# Mutating a minibinder against a bacterial Activator of Hsp90 ATPase 1 family protein

The target is a bacterial Activator of Hsp90 ATPase 1 family protein: MKVPFDRAWAFLTDPTSLHLWTVDFALAPPEPRGDTFRVRTPRGELDLFIRADHDTGVIDFHFGRDGQYRCSPSRLFRTGDGVLYIFTQFEPPGAAPGLFETLVENVRKELQILKSVLESQ

The starting design is a 63-residue minibinder: MRLRLSRRARRHAARLIRRALRDGYRRIAFGIPDSKGPIYVFEFTADKEHERAAMEELLRRVR

All structures here are computed, so every effect on binding is a prediction rather than a measurement.

## Lysine at 20, phenylalanine at 25, isoleucine at 34

With lysine in place of the binder's Ala20, phenylalanine in place of Tyr25 and isoleucine in place of Asp34, this variant is expected to be a much weaker binder. Originally, Ala20 in the first helix and Tyr25 in the following loop both touch the target's Phe90, while Asp34 hydrogen-bonds to target Lys115 through backbone. The variant has no reliable modeled placement, so the cause is unclear. The starting sequence remains the working design.

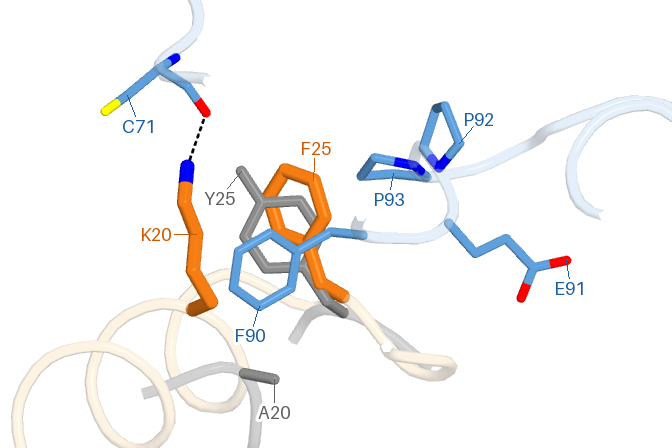
Phe25 and Lys20 near target Phe90, Glu91 and Pro93, with old side chains gray, new ones orange and target residues blue. The close-ups each come from a single predicted structure, whose polar contacts are dashed; the discussion ignores those that don't recur across predictions.

## Valine at 9, asparagine at 29, aspartate at 43

Valine in place of Ala9, asparagine in place of Ala29 and aspartate in place of Glu43 are together predicted to be harmless. Val9 reaches the target's Ile86 as well as Phe77. Asn29, in the binder's first strand, keeps its backbone pairing with target Gln89 and adds another hydrogen bond to it. The shorter Asp43 loses touch with target Val104. Gains and losses may cancel, and none of the three is kept.

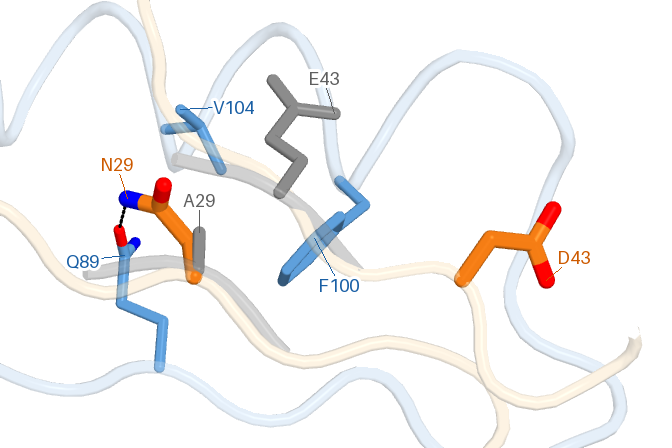
Asn29 and Asp43 with target Gln89, Phe100 and Val104.

## Tryptophan at 8, tyrosine at 19

Putting tryptophan in place of Arg8 and tyrosine in place of Arg19 is predicted to be very harmful. In the working design, Arg8 lies against the target's Phe77, close to the like-charged Arg75, and Arg19 only grazes the target. Removing that repulsion might seem attractive, but the variant with two rigid rings cannot be placed with confidence.

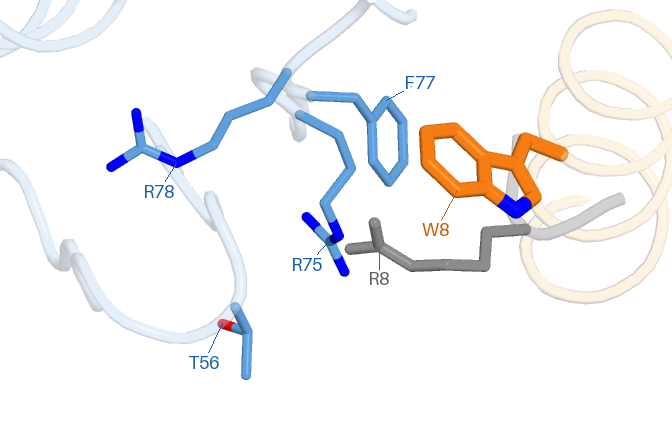
Tryptophan in place of Arg8, near target Arg75 and Phe77.

## Leucine at 12, methionine at 28, glutamine at 29

A much weaker binder is expected from leucine in place of His12, methionine in place of Ile28 and glutamine in place of Ala29. Leu12 keeps the histidine's target neighbors, Arg75, Phe77 and Ile86, and Gln29 touches more of the target than alanine does. Met28, however, loses target Thr88. Swapping a branched, strand-favoring residue for a flexible one could loosen the first strand, though no single mutation can be blamed.

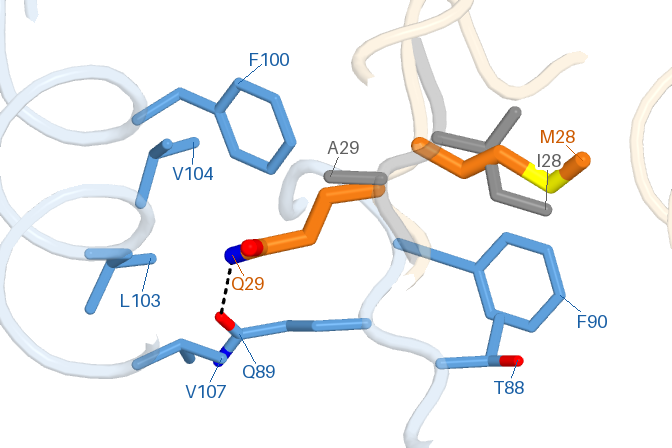
Gln29 and Met28 among target Thr88, Gln89, Phe90, Phe100 and Val104.

## Methionine at 12, tyrosine at 29, lysine at 33

Methionine in place of His12, tyrosine in place of Ala29 and lysine in place of Pro33 are predicted to be severely harmful, leaving no trustworthy model of the complex. Ala29 faces the target's Val104, where a tyrosine may not fit. Pro33 sits among target Met1, Tyr85 and Leu111, a greasy setting that is probably poor for a charge.

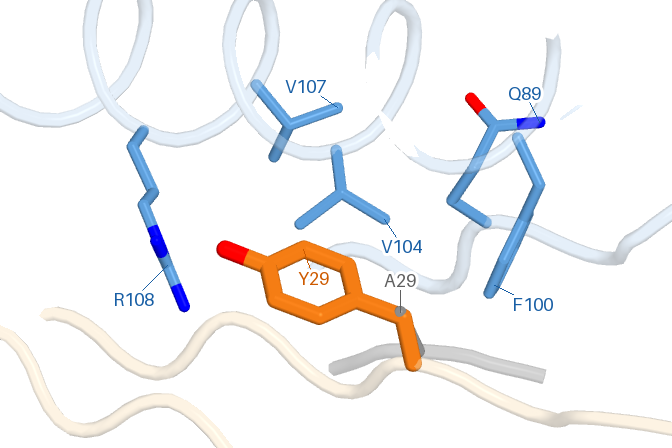
Tyrosine in place of Ala29, near target Gln89, Phe100 and Val104.

## Isoleucine at 33, glutamate at 36

With isoleucine in place of Pro33 and glutamate in place of Lys36, the design is expected to be a stronger binder. Proline has no backbone NH to donate. Isoleucine does, and it extends the strand pairing with a hydrogen bond to the target's Tyr85, while its side chain also reaches target Leu114 and Lys115. In the next loop, Glu36 removes a like-charge pairing with target Lys2 but creates one with Asp81. Both mutations enter the working design.

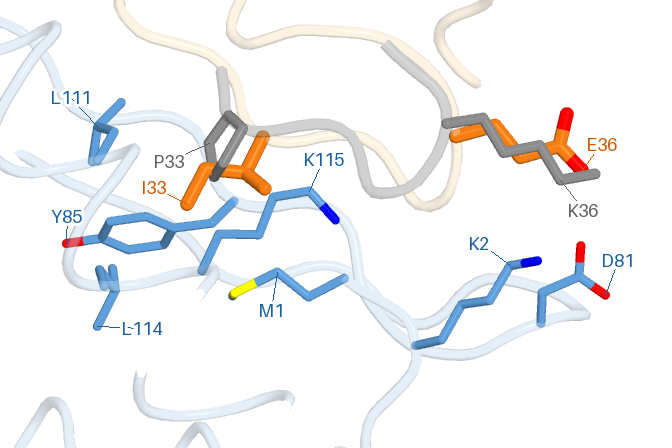
Ile33 and Glu36 with target Lys2, Asp81, Tyr85, Leu111 and Leu114.

## Isoleucine at 19 and 20, glutamate at 28

This variant has isoleucine in place of both Arg19 and Ala20, plus glutamate in place of Ile28, and is expected to be a far weaker binder. Ala20 and Ile28 normally share the target's Phe90. Extra bulk and a charge beside that ring are plausible problems, but the modeled complex is too uncertain to tell.

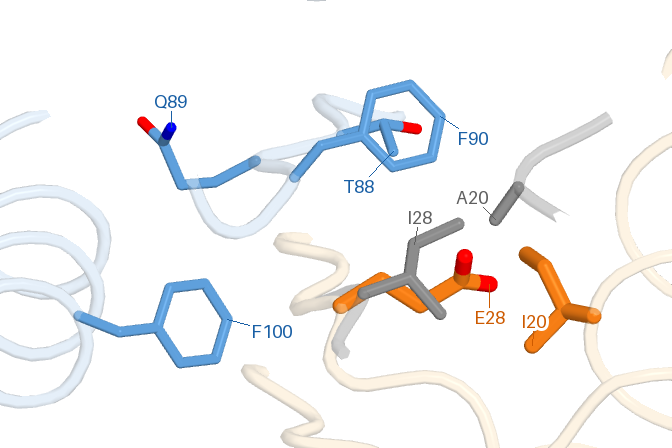
Glu28 and Ile20 near target Thr88 and Phe90.

## Asparagine at 16, histidine at 25

Asparagine in place of Leu16 and histidine in place of Tyr25 are predicted to be harmless. Asn16 still meets the target's Pro73 and Thr88, suggesting that this helix position need not be hydrophobic. His25 stays against target Phe90 and trades contact with Pro93 for a hydrogen bond to the Glu91 backbone. The working design is unchanged.

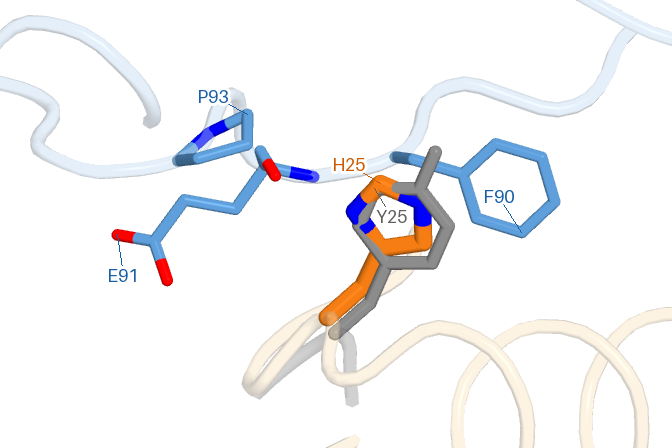
Histidine in place of Tyr25, with target Phe90, Glu91 and Pro93.

## Tryptophan at 5, tyrosine at 30, methionine at 31

Tryptophan in place of Leu5, tyrosine in place of Phe30 and methionine in place of Gly31 are predicted to be highly harmful. Met31 gains contact with the target helix at Val104, Val107 and Arg108. Meanwhile, Trp5 spreads onto target Phe77 and Ile86, Tyr30 loses target Thr88, and the binder's Ala9 and His12 let go of Phe77. The tryptophan may be displacing the first helix.

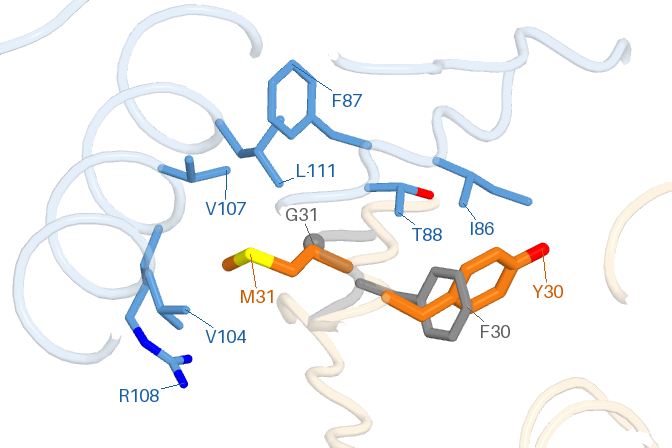
Met31 and Tyr30 with target Ile86, Thr88, Val104, Val107 and Arg108.

## Alanine at 33, isoleucine at 36

Alanine in place of Ile33 and isoleucine in place of Glu36 are predicted to be harmless. Ala33 gives up most of the side-chain contacts but keeps the backbone bond to the target's Tyr85, and Ile36 hardly meets the target. The backbone may therefore matter more than bulk at 33, although restored hydrogen bonds from the binder's loop to target Lys115 could be compensating. Neither mutation is adopted.

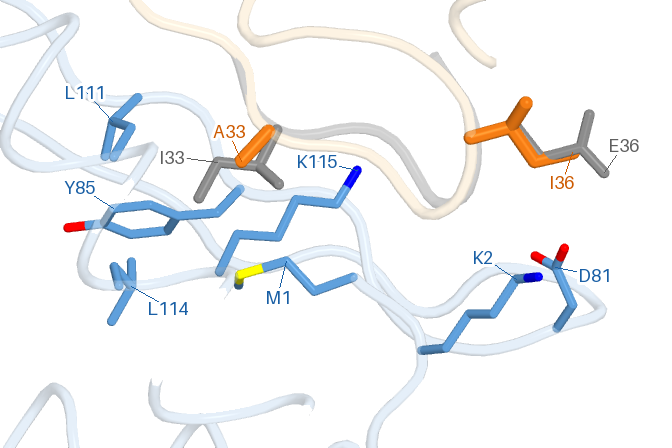
Ala33 and Ile36 with target Met1, Lys2, Asp81, Tyr85 and Lys115.

## Leucine at 25 and 36, glutamine at 27

A far weaker binder is expected with leucine in place of both Tyr25 and Glu36, and glutamine in place of Arg27. Leu25 keeps the tyrosine's contacts, and Leu36 is largely disengaged. Gln27 preserves the backbone pairing but cannot form the arginine's salt bridges to the target's Glu91 and Glu101. That lost charge is the likeliest explanation.

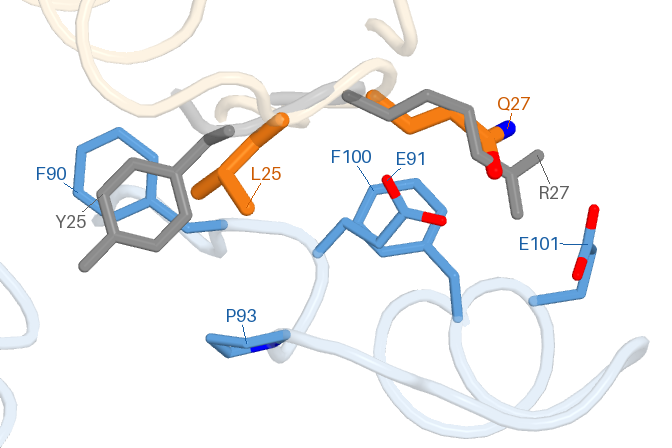
Gln27 and Leu25 near target Phe90, Glu91, Phe100 and Glu101.

## Histidine at 25, proline at 35, alanine at 51

Histidine in place of Tyr25, proline in place of Ser35 and alanine in place of Glu51 are together predicted to be helpful. Where Ser35 only skims the surface, Pro35 nestles against the target's Thr79, Val83 and Leu84, and may stiffen its loop. His25 again bonds to the backbone of target Glu91. Ala51, in the second helix, makes no lasting target contact. Proline is an appealing explanation, but is not tested alone. All three carry forward.

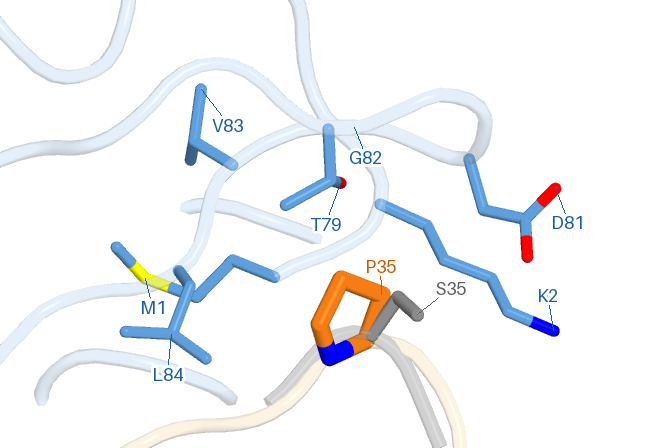
Proline in place of Ser35, beside target Thr79, Val83 and Leu84.

## Leucine at 12, glutamine at 26, isoleucine at 41

The variant with leucine in place of His12, glutamine in place of Arg26 and isoleucine in place of Val41 is expected to be a much weaker binder. Leu12 loses the target's Ile86, while Gln26 still brushes target Glu91 and Ile41 still meets target Arg108. Such small shifts hardly explain the drop, though replacing His12 is again part of a poor result.

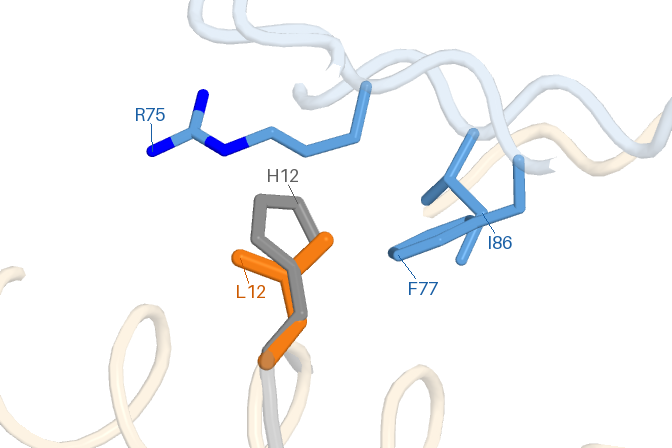
Leucine in place of His12, with target Arg75, Phe77 and Ile86.

## Aspartate at 3, leucine at 20

Aspartate in place of Leu3 and leucine in place of Ala20 are predicted to be very harmful. Asp3 loses a marginal contact with the target's Leu84, and Leu20, despite its size, no longer holds target Phe90. The binder's His12 and Phe30 also shed contacts, hinting that the helix and strand have shifted.

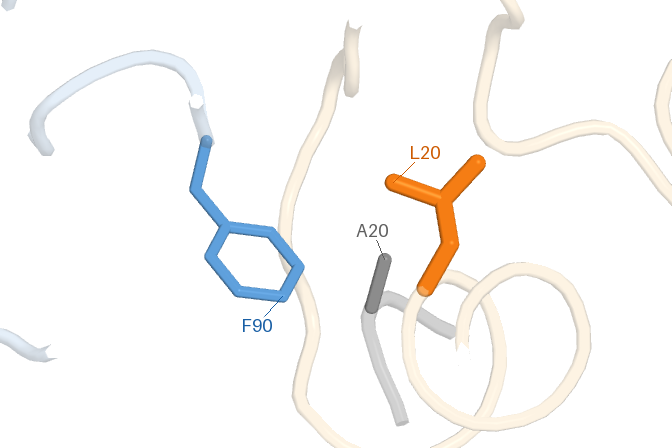
Leucine in place of Ala20, near target Phe90.

## Phenylalanine at 5, methionine at 8, histidine at 20

With phenylalanine in place of Leu5, methionine in place of Arg8 and histidine in place of Ala20, the expectation is a much weaker binder. The three keep their respective target partners, Leu84, Phe77 and Phe90, and the repulsion from target Arg75 disappears. The binder's Arg19 slips off Phe90, but the contacts offer little else to explain the loss.

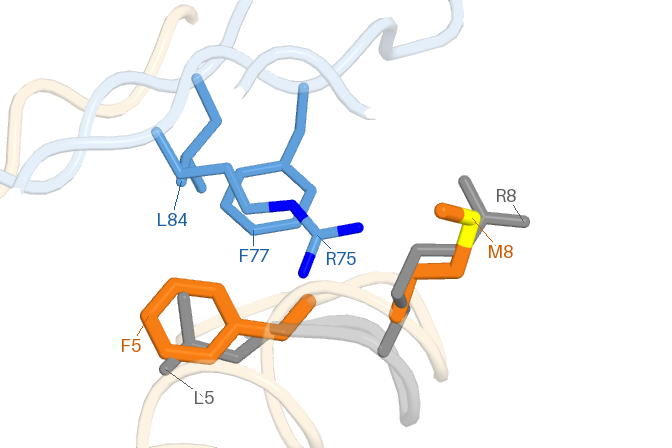
Met8 and Phe5 with target Arg75, Phe77 and Leu84.

## Asparagine at 16, isoleucine at 31, leucine at 42

Asparagine in place of Leu16, isoleucine in place of Gly31 and leucine in place of Phe42 give what is expected to be a stronger binder. Ile31 retains the backbone bond to the target's Phe87 and adds a side chain against target Val107, Arg108 and Leu111. Asn16 keeps the leucine's contacts, and Leu42 has no steady ones.

Isoleucine probably helps by filling space and favoring a strand. Methionine also reaches this target helix in a much poorer variant, so either shape matters or the accompanying mutations decide the result. All three join the working design.

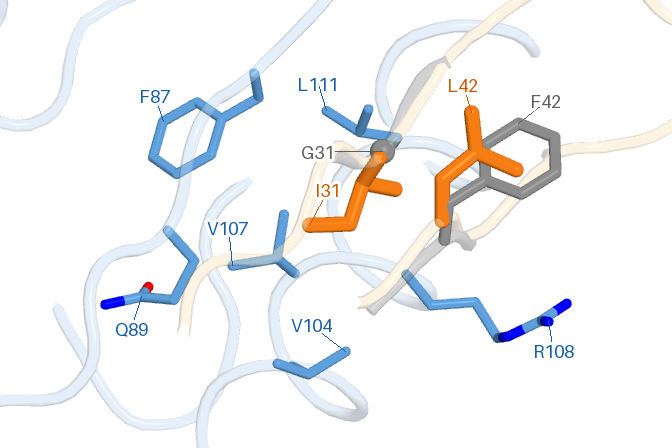
Ile31 and Leu42 with target Phe87, Val107, Arg108 and Leu111.

## Leucine at 46, glycine at 53

Leucine in place of Ala46 and glycine in place of Ala53 are predicted to be harmful. Neither position has a lasting target contact before or after, so the interface gives no explanation. Glycine may destabilize the binder's second helix. Both mutations are dropped.

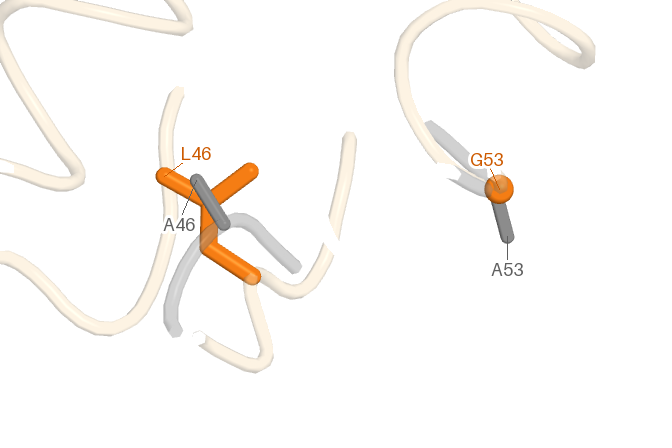
Leu46 and Gly53, with no target residue close enough to draw.

## What this target wants from a binder

The best design carries Asn16, His25, Ile31, Ile33, Pro35, Glu36, Leu42 and Ala51. Its modeled interface is confident, and it is expected to be a far stronger binder than the start.

Its sequence is: MRLRLSRRARRHAARNIRRALRDGHRRIAFIIIDPEGPIYVLEFTADKEHARAAMEELLRRVR

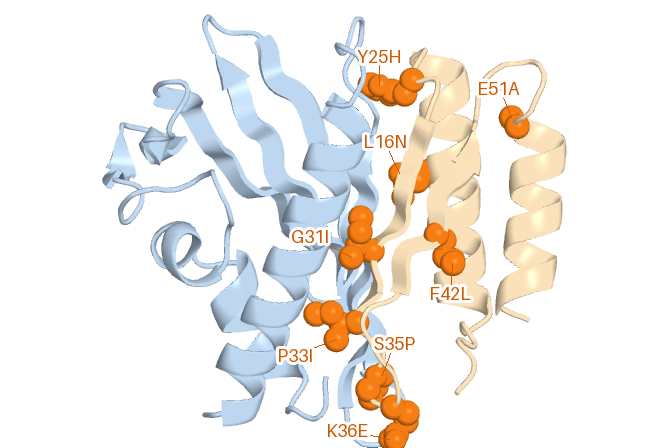
The final complex, with the target pale blue, the binder pale orange and the side chains that differ from the start as orange spheres.

The predictions favor a binder strand that pairs, through positions 27, 29, 31 and 33, with the target's Glu91, Gln89, Phe87 and Tyr85. Along it, they favor a positive charge at 27 for the acidic target residues nearby, a modest side chain at 29, isoleucine at 31 against the target helix, and a free backbone NH at 33. Hydrophobic residues at binder positions 28, 30 and 32 cover the target's sheet.

Around that strand, the favored binder has histidine at 25, proline at 35 and glutamate at 36, which forms a salt bridge with target Lys2 in the final model. Position 16 tolerates a polar residue.

The predictions argue against enlarging the binder's Ala20 or Leu5, or replacing its Arg8, His12 or Ile28. Every variant that does so is expected to bind far more weakly, though each also carries other mutations, so these are cautions rather than isolated effects.